A lone aspartate bordered the largely hydrophobic binding site on the target, an XRE family transcriptional regulator from Burkholderiales. All structures and binding effects described here were computed rather than measured.

Target sequence: MRTLVKDFGLYVRQLREAHAWSQEQLAEFAGLSRSYVSEVERGTVIASLITLDKLACAFGLTAAALLAPRRPQAARDAAPQTAPGSRDEEVTPEACRL

Starting 81-residue minibinder: SPVPALAEMLFLLVPAFVYELKDAQRKATTEASREEARQLKAEGERVLRDAMAGLMAGMDEDEQKEFLALMAKKMTDFANQ

In the starting model, binder helix 1 lay across a patch that included target Leu4, Phe8, Leu49 and Leu67. Helix 2 met target Leu49, Ile50 and Ala64, and its Arg46 formed a salt bridge with the aspartate, Asp53. Each substitution was made in the current lead, initially this starting design.

## Trial 1: Leu6 to Phe

Our model estimated that changing Leu6 to Phe diminished binding. The helix 1 leucine had rested on target Ala68. The ring instead reached target Leu4, Asp7, Phe8, Tyr11, Leu67 and Pro69, and a backbone hydrogen bond formed with Leu67. However, the binder shifted and its Glu8, Leu12 and Leu13 lost contacts, which may have outweighed the gains.

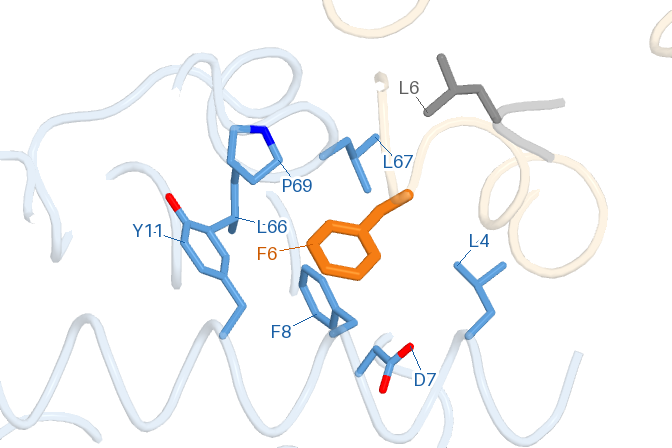
Leu6 (gray, overlaid on the new pose) to Phe (orange), with target residues including Leu4, Phe8, Tyr11 and Leu67 in blue. In every panel, a dashed line is a polar contact in that particular model; the text follows the consensus of the predictions, so the two can differ.

## Trial 2: Phe17 to Val

Computational scoring placed Phe17 to Val far below the current lead. Both side chains reached from helix 1 to target Leu49 and Ile50, but the variant lost the hydrogen bond between binder Glu20 and target Ser48. Valine, small and less suited to helices, probably covered this surface poorly.

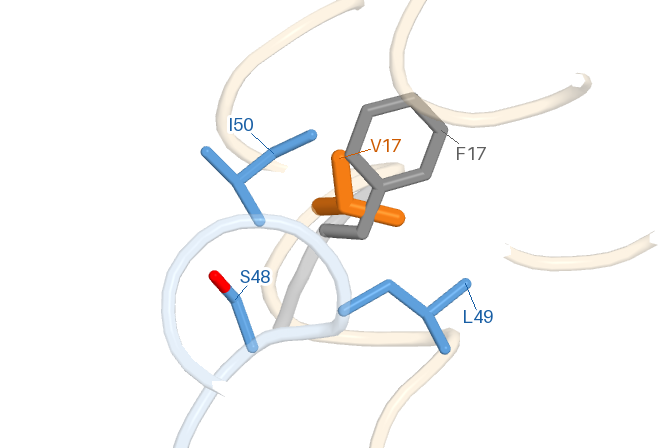
Phe17 to Val, beside target Ser48, Leu49 and Ile50.

## Trial 3: Val47 to Arg

Val47 to Arg appeared to impair predicted binding severely. The helix 2 valine had sat against target Leu49 and Asp53, whereas the variant could not be placed reliably. Despite the nearby acid, a long, charged side chain probably did not fit.

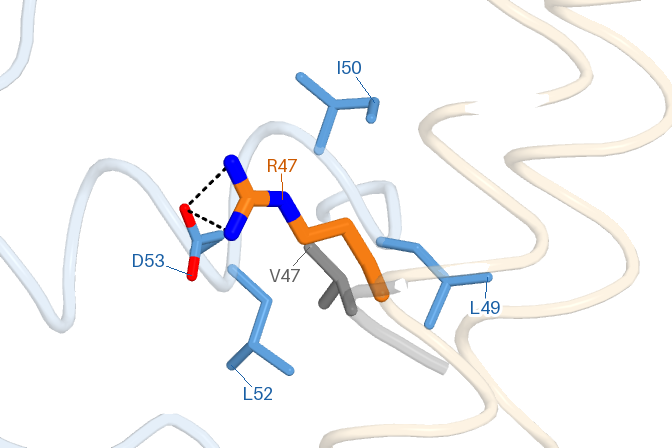
Val47 to Arg, with target Leu49, Ile50, Leu52 and Asp53.

## Trial 4: Phe17 to Met

Our model estimated that Phe17 to Met weakened binding. Methionine kept the contacts with target Leu49 and Ile50, but binder Leu13 and Ala16 parted from target Ser48, and Leu13 also from target Leu52. The penalty was milder than with valine, suggesting that a longer hydrophobic chain partly replaced the ring.

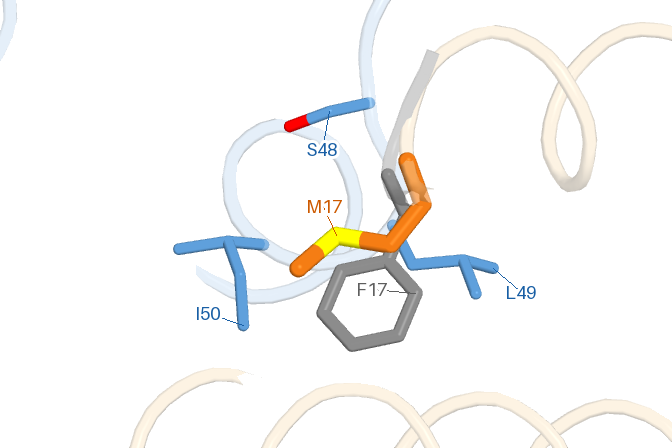
Phe17 to Met, beside target Ser48, Leu49 and Ile50.

## Trial 5: Glu43 to Trp

Computational scoring placed Glu43 to Trp above the current lead. The helix 2 glutamate had touched target Ile50 while holding its negative charge near target Asp53. Tryptophan retained the Ile50 contact, lay against target Lys54 and hydrogen-bonded to Asp53. Exchanging a repelling charge for a broad ring with a hydrogen-bond donor plausibly explained the gain. The substitution was carried forward.

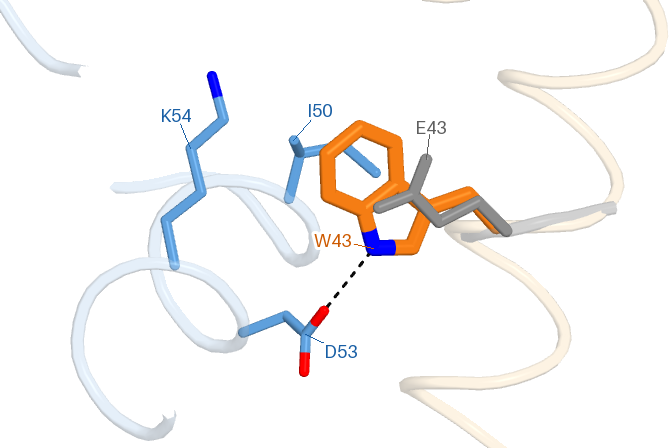
Glu43 to Trp, with target Ile50, Asp53 and Lys54.

## Trial 6: Val14 to Tyr

Val14 to Tyr appeared to have essentially no effect on predicted binding. Either side chain at this helix 1 position only grazed target Leu49. Binder Leu13 gained a contact with target Leu67 without evident benefit, and valine was retained.

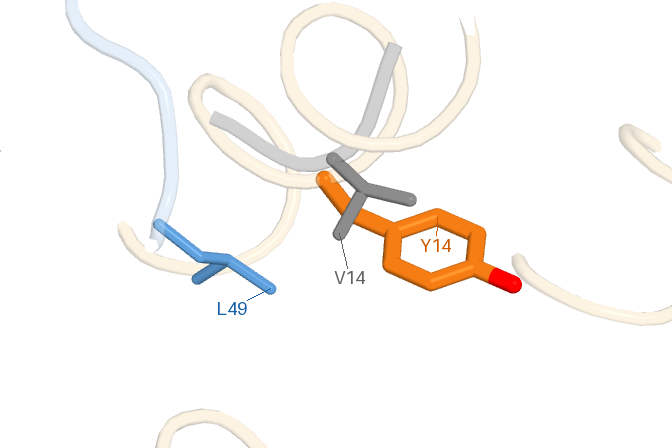
Val14 to Tyr, near target Leu49.

## Trial 7: Gln25 to Glu

Our model estimated that Gln25 to Glu left binding about the same. Neither residue at this helix 1 position made a consistent target contact, so the added charge was probably too remote to matter. It was not adopted.

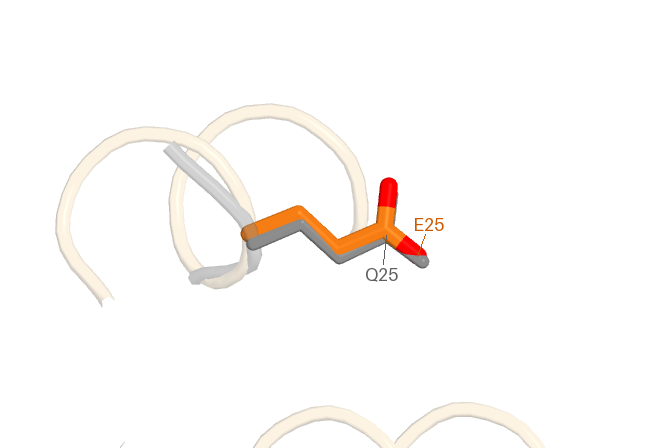
Gln25 to Glu, with no target residue close enough to be drawn.

## Trial 8: Leu12 to Tyr

Predicted binding for Leu12 to Tyr fell far below that of the current lead. The helix 1 leucine had nestled among target Met1, Leu4, Val5 and Ile46, and tyrosine kept only Leu4 and Ile46. A flat ring with a polar tip apparently suited this nonpolar cluster poorly, and a new contact between binder Leu55 and target Leu67 did not compensate.

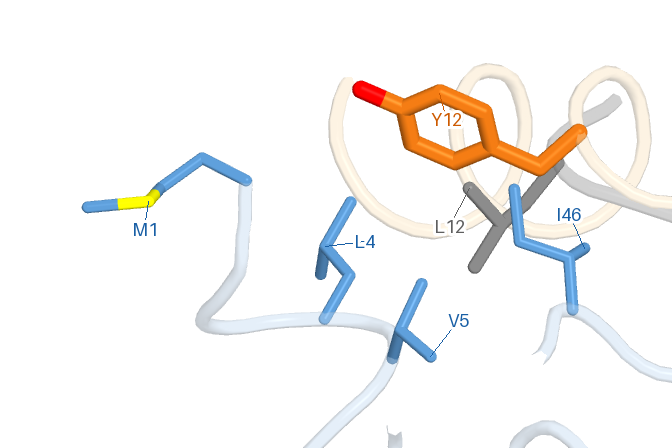
Leu12 to Tyr, among target Met1, Leu4, Val5 and Ile46.

## Trial 9: Gly54 to Phe

Gly54 to Phe appeared to impair modelled binding greatly. The glycine had only brushed target Ala64, and the variant yielded no dependable binding arrangement. Helix 2 may have passed too close to the target here to admit a ring.

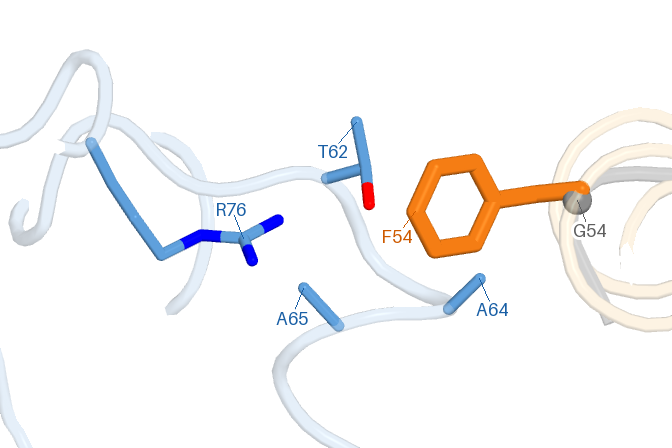
Gly54 to Phe, overlaid on the earlier pose, with target Thr62, Ala64, Ala65 and Arg76.

## Trial 10: Glu8 to Arg

Our model estimated that Glu8 to Arg sharply diminished binding. The helix 1 glutamate had leaned on target Leu4, which arginine scarcely met. Binder Leu12 lost target Leu4 and Val5, and binder Leu13 lost target Leu49, although binder Leu6 and Leu55 gained target Leu67. Disturbed packing was a possible cause, as the contacts showed no direct charge repulsion.

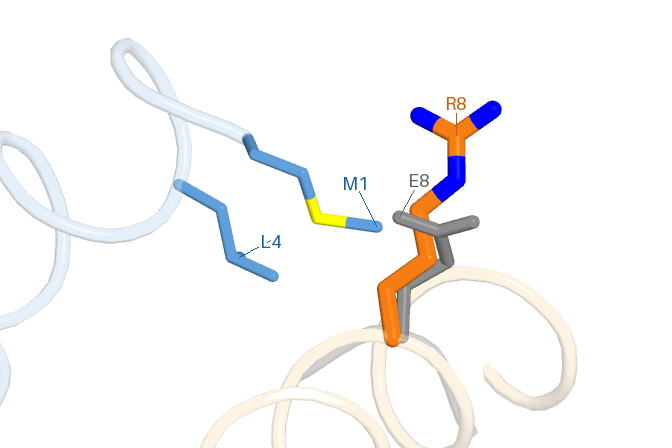
Glu8 to Arg, near target Met1 and Leu4.

## Trial 11: Val47 to Phe

Computational scoring put Val47 to Phe far below the current lead. The ring kept target Leu49 and Asp53 and added Leu52 and Ala63, while binder Trp43 and Leu55 also gained contacts. Yet binder Leu12 separated from target Leu4 and Val5, and binder Leu40 from target Ile50. As with arginine, the extra bulk seemed difficult to accommodate.

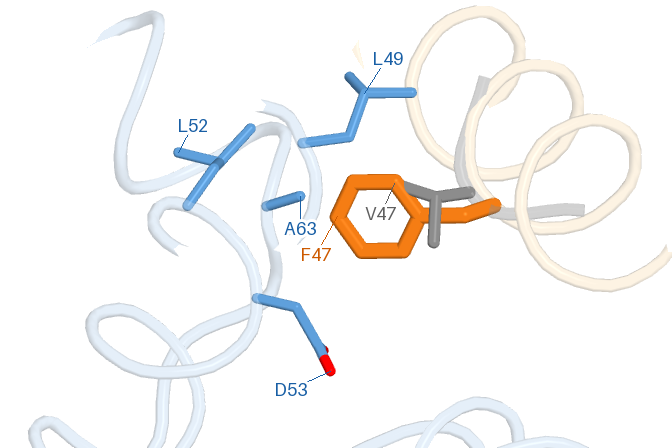
Val47 to Phe, with the old binder overlaid on the new pose, beside target Leu49, Leu52, Asp53 and Ala63.

## Trial 12: Val47 to Ala

Val47 to Ala appeared to reduce predicted binding. Alanine still touched target Leu49 but no longer reached Asp53. Together with the heavier penalties for arginine and phenylalanine, this suggested a space of roughly valine's size, where underfilling cost less than overfilling.

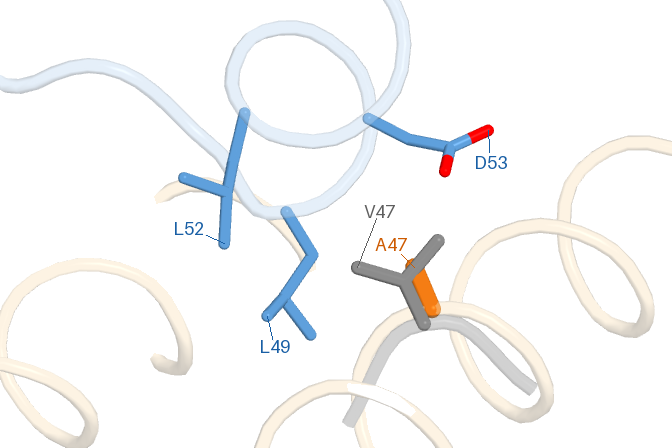
Val47 to Ala, with target Leu49, Leu52 and Asp53.

## Trial 13: Leu55 to Met

Our model estimated that Leu55 to Met lowered binding. This helix 2 position traded target Ala64 for Leu67. Binder Leu13 also gained target Leu67, but binder Leu48 lost target Leu49. These exchanges did not clearly explain the decline.

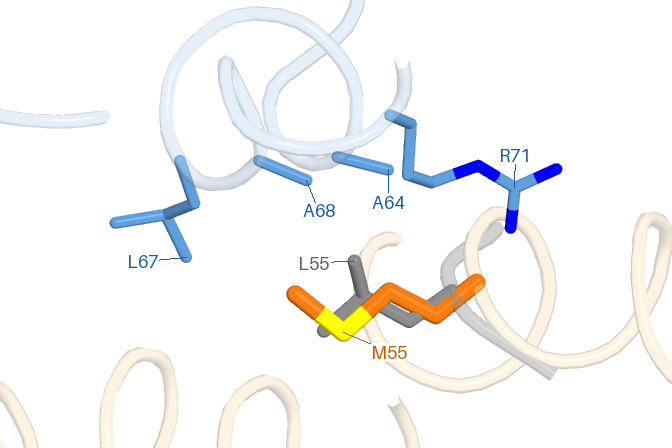
Leu55 to Met, near target Ala64, Leu67, Ala68 and Arg71.

## Trial 14: Leu10 to Asn

The prediction for Leu10 to Asn placed it far below the current lead. The helix 1 leucine had made a hydrophobic contact with target Leu67, and the variant's position on the target was uncertain. A shorter, polar amide, costly to remove from water, was probably a poor partner for that surface.

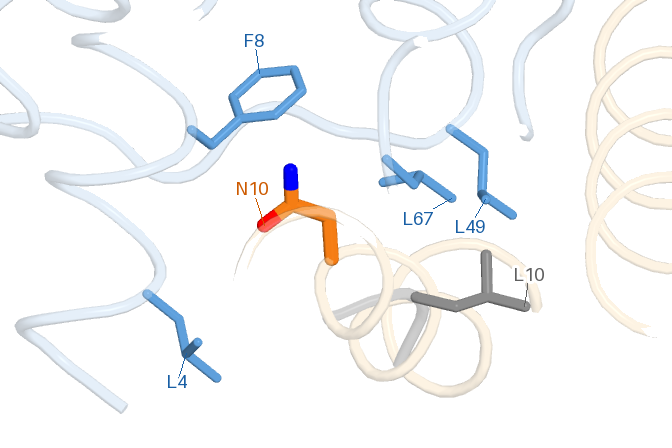
Leu10 to Asn, overlaid on the earlier pose, with target Leu4, Phe8, Leu49 and Leu67.

## Trial 15: Leu13 to Met

Leu13 to Met appeared to improve predicted binding. Methionine preserved the helix 1 leucine's contacts with target Ala47, Ser48, Leu49 and Leu52, and extended to Phe8 and Leu67. Its longer, flexible chain probably filled this hydrophobic region more fully. Binder Leu55 also gained target Leu67, although binder Met9 lost it and binder Leu12 lost target Leu4 and Val5. The variant became the current lead.

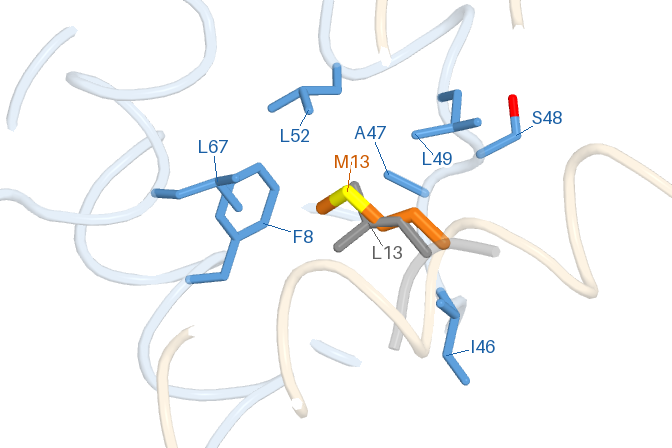
Leu13 to Met, among target Phe8, Ile46, Ala47, Ser48, Leu49, Leu52 and Leu67.

## Trial 16: Gly54 to Val

Our model estimated that Gly54 to Val greatly diminished binding. Valine pressed against target Ala64, which glycine had only skimmed, but neighbouring binder Leu55 lost target Leu67. Consistent with the phenylalanine result, a side chain here may have held helix 2 away from the target.

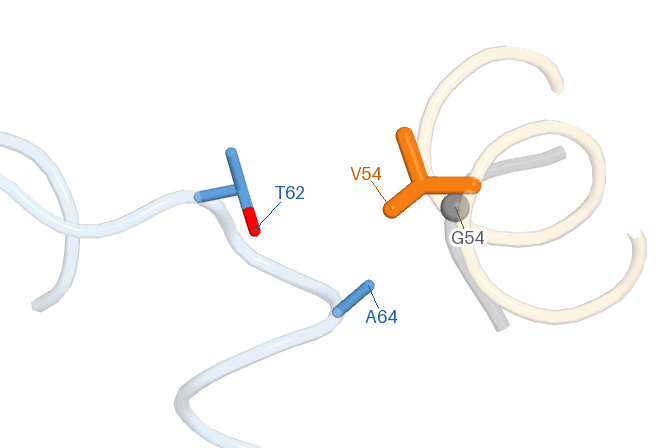
Gly54 to Val, beside target Thr62 and Ala64.

## Final design and target preferences

The best design combined Glu43 to Trp with Leu13 to Met and was predicted to bind far better than the starting design, through a confidently modelled interface.

Final sequence: SPVPALAEMLFLMVPAFVYELKDAQRKATTEASREEARQLKAWGERVLRDAMAGLMAGMDEDEQKEFLALMAKKMTDFANQ

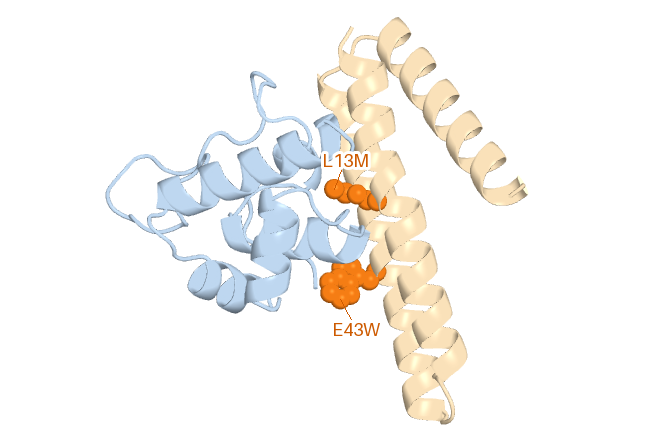
The final complex, with the target in pale blue, the binder in pale orange, and binder Met13 and Trp43 as orange spheres.

On binder helix 1, the predictions favored a closely fitted hydrophobic face: Leu10 against target Leu67, Leu12 against target Ile46, a flexible Met13 reaching target Phe8 and Leu67, and an aromatic Phe17 over target Leu49 and Ile50. Glutamate was preferred to arginine at binder position 8. Binder Glu20 hydrogen-bonded to target Ser48 but was never varied, while the substitutions tried at binder positions 14 and 25 made little difference.

On helix 2, they favored a neutral, hydrogen-bonding Trp43 beside target Asp53, a compact Val47 against target Leu49, and Gly54 followed by Leu55 near target Ala64. Binder Arg46 ended without its initial salt bridge and near the like charge of target Arg97, and its contribution was untested.

The predictions argued against an acid at binder position 43, added bulk at 6, 47 or 54, smaller side chains at 17 or 47, and polar groups at 10 or 12. They favored side chains matched in size and chemistry to each part of the site, and extra contacts alone did not ensure stronger predicted binding.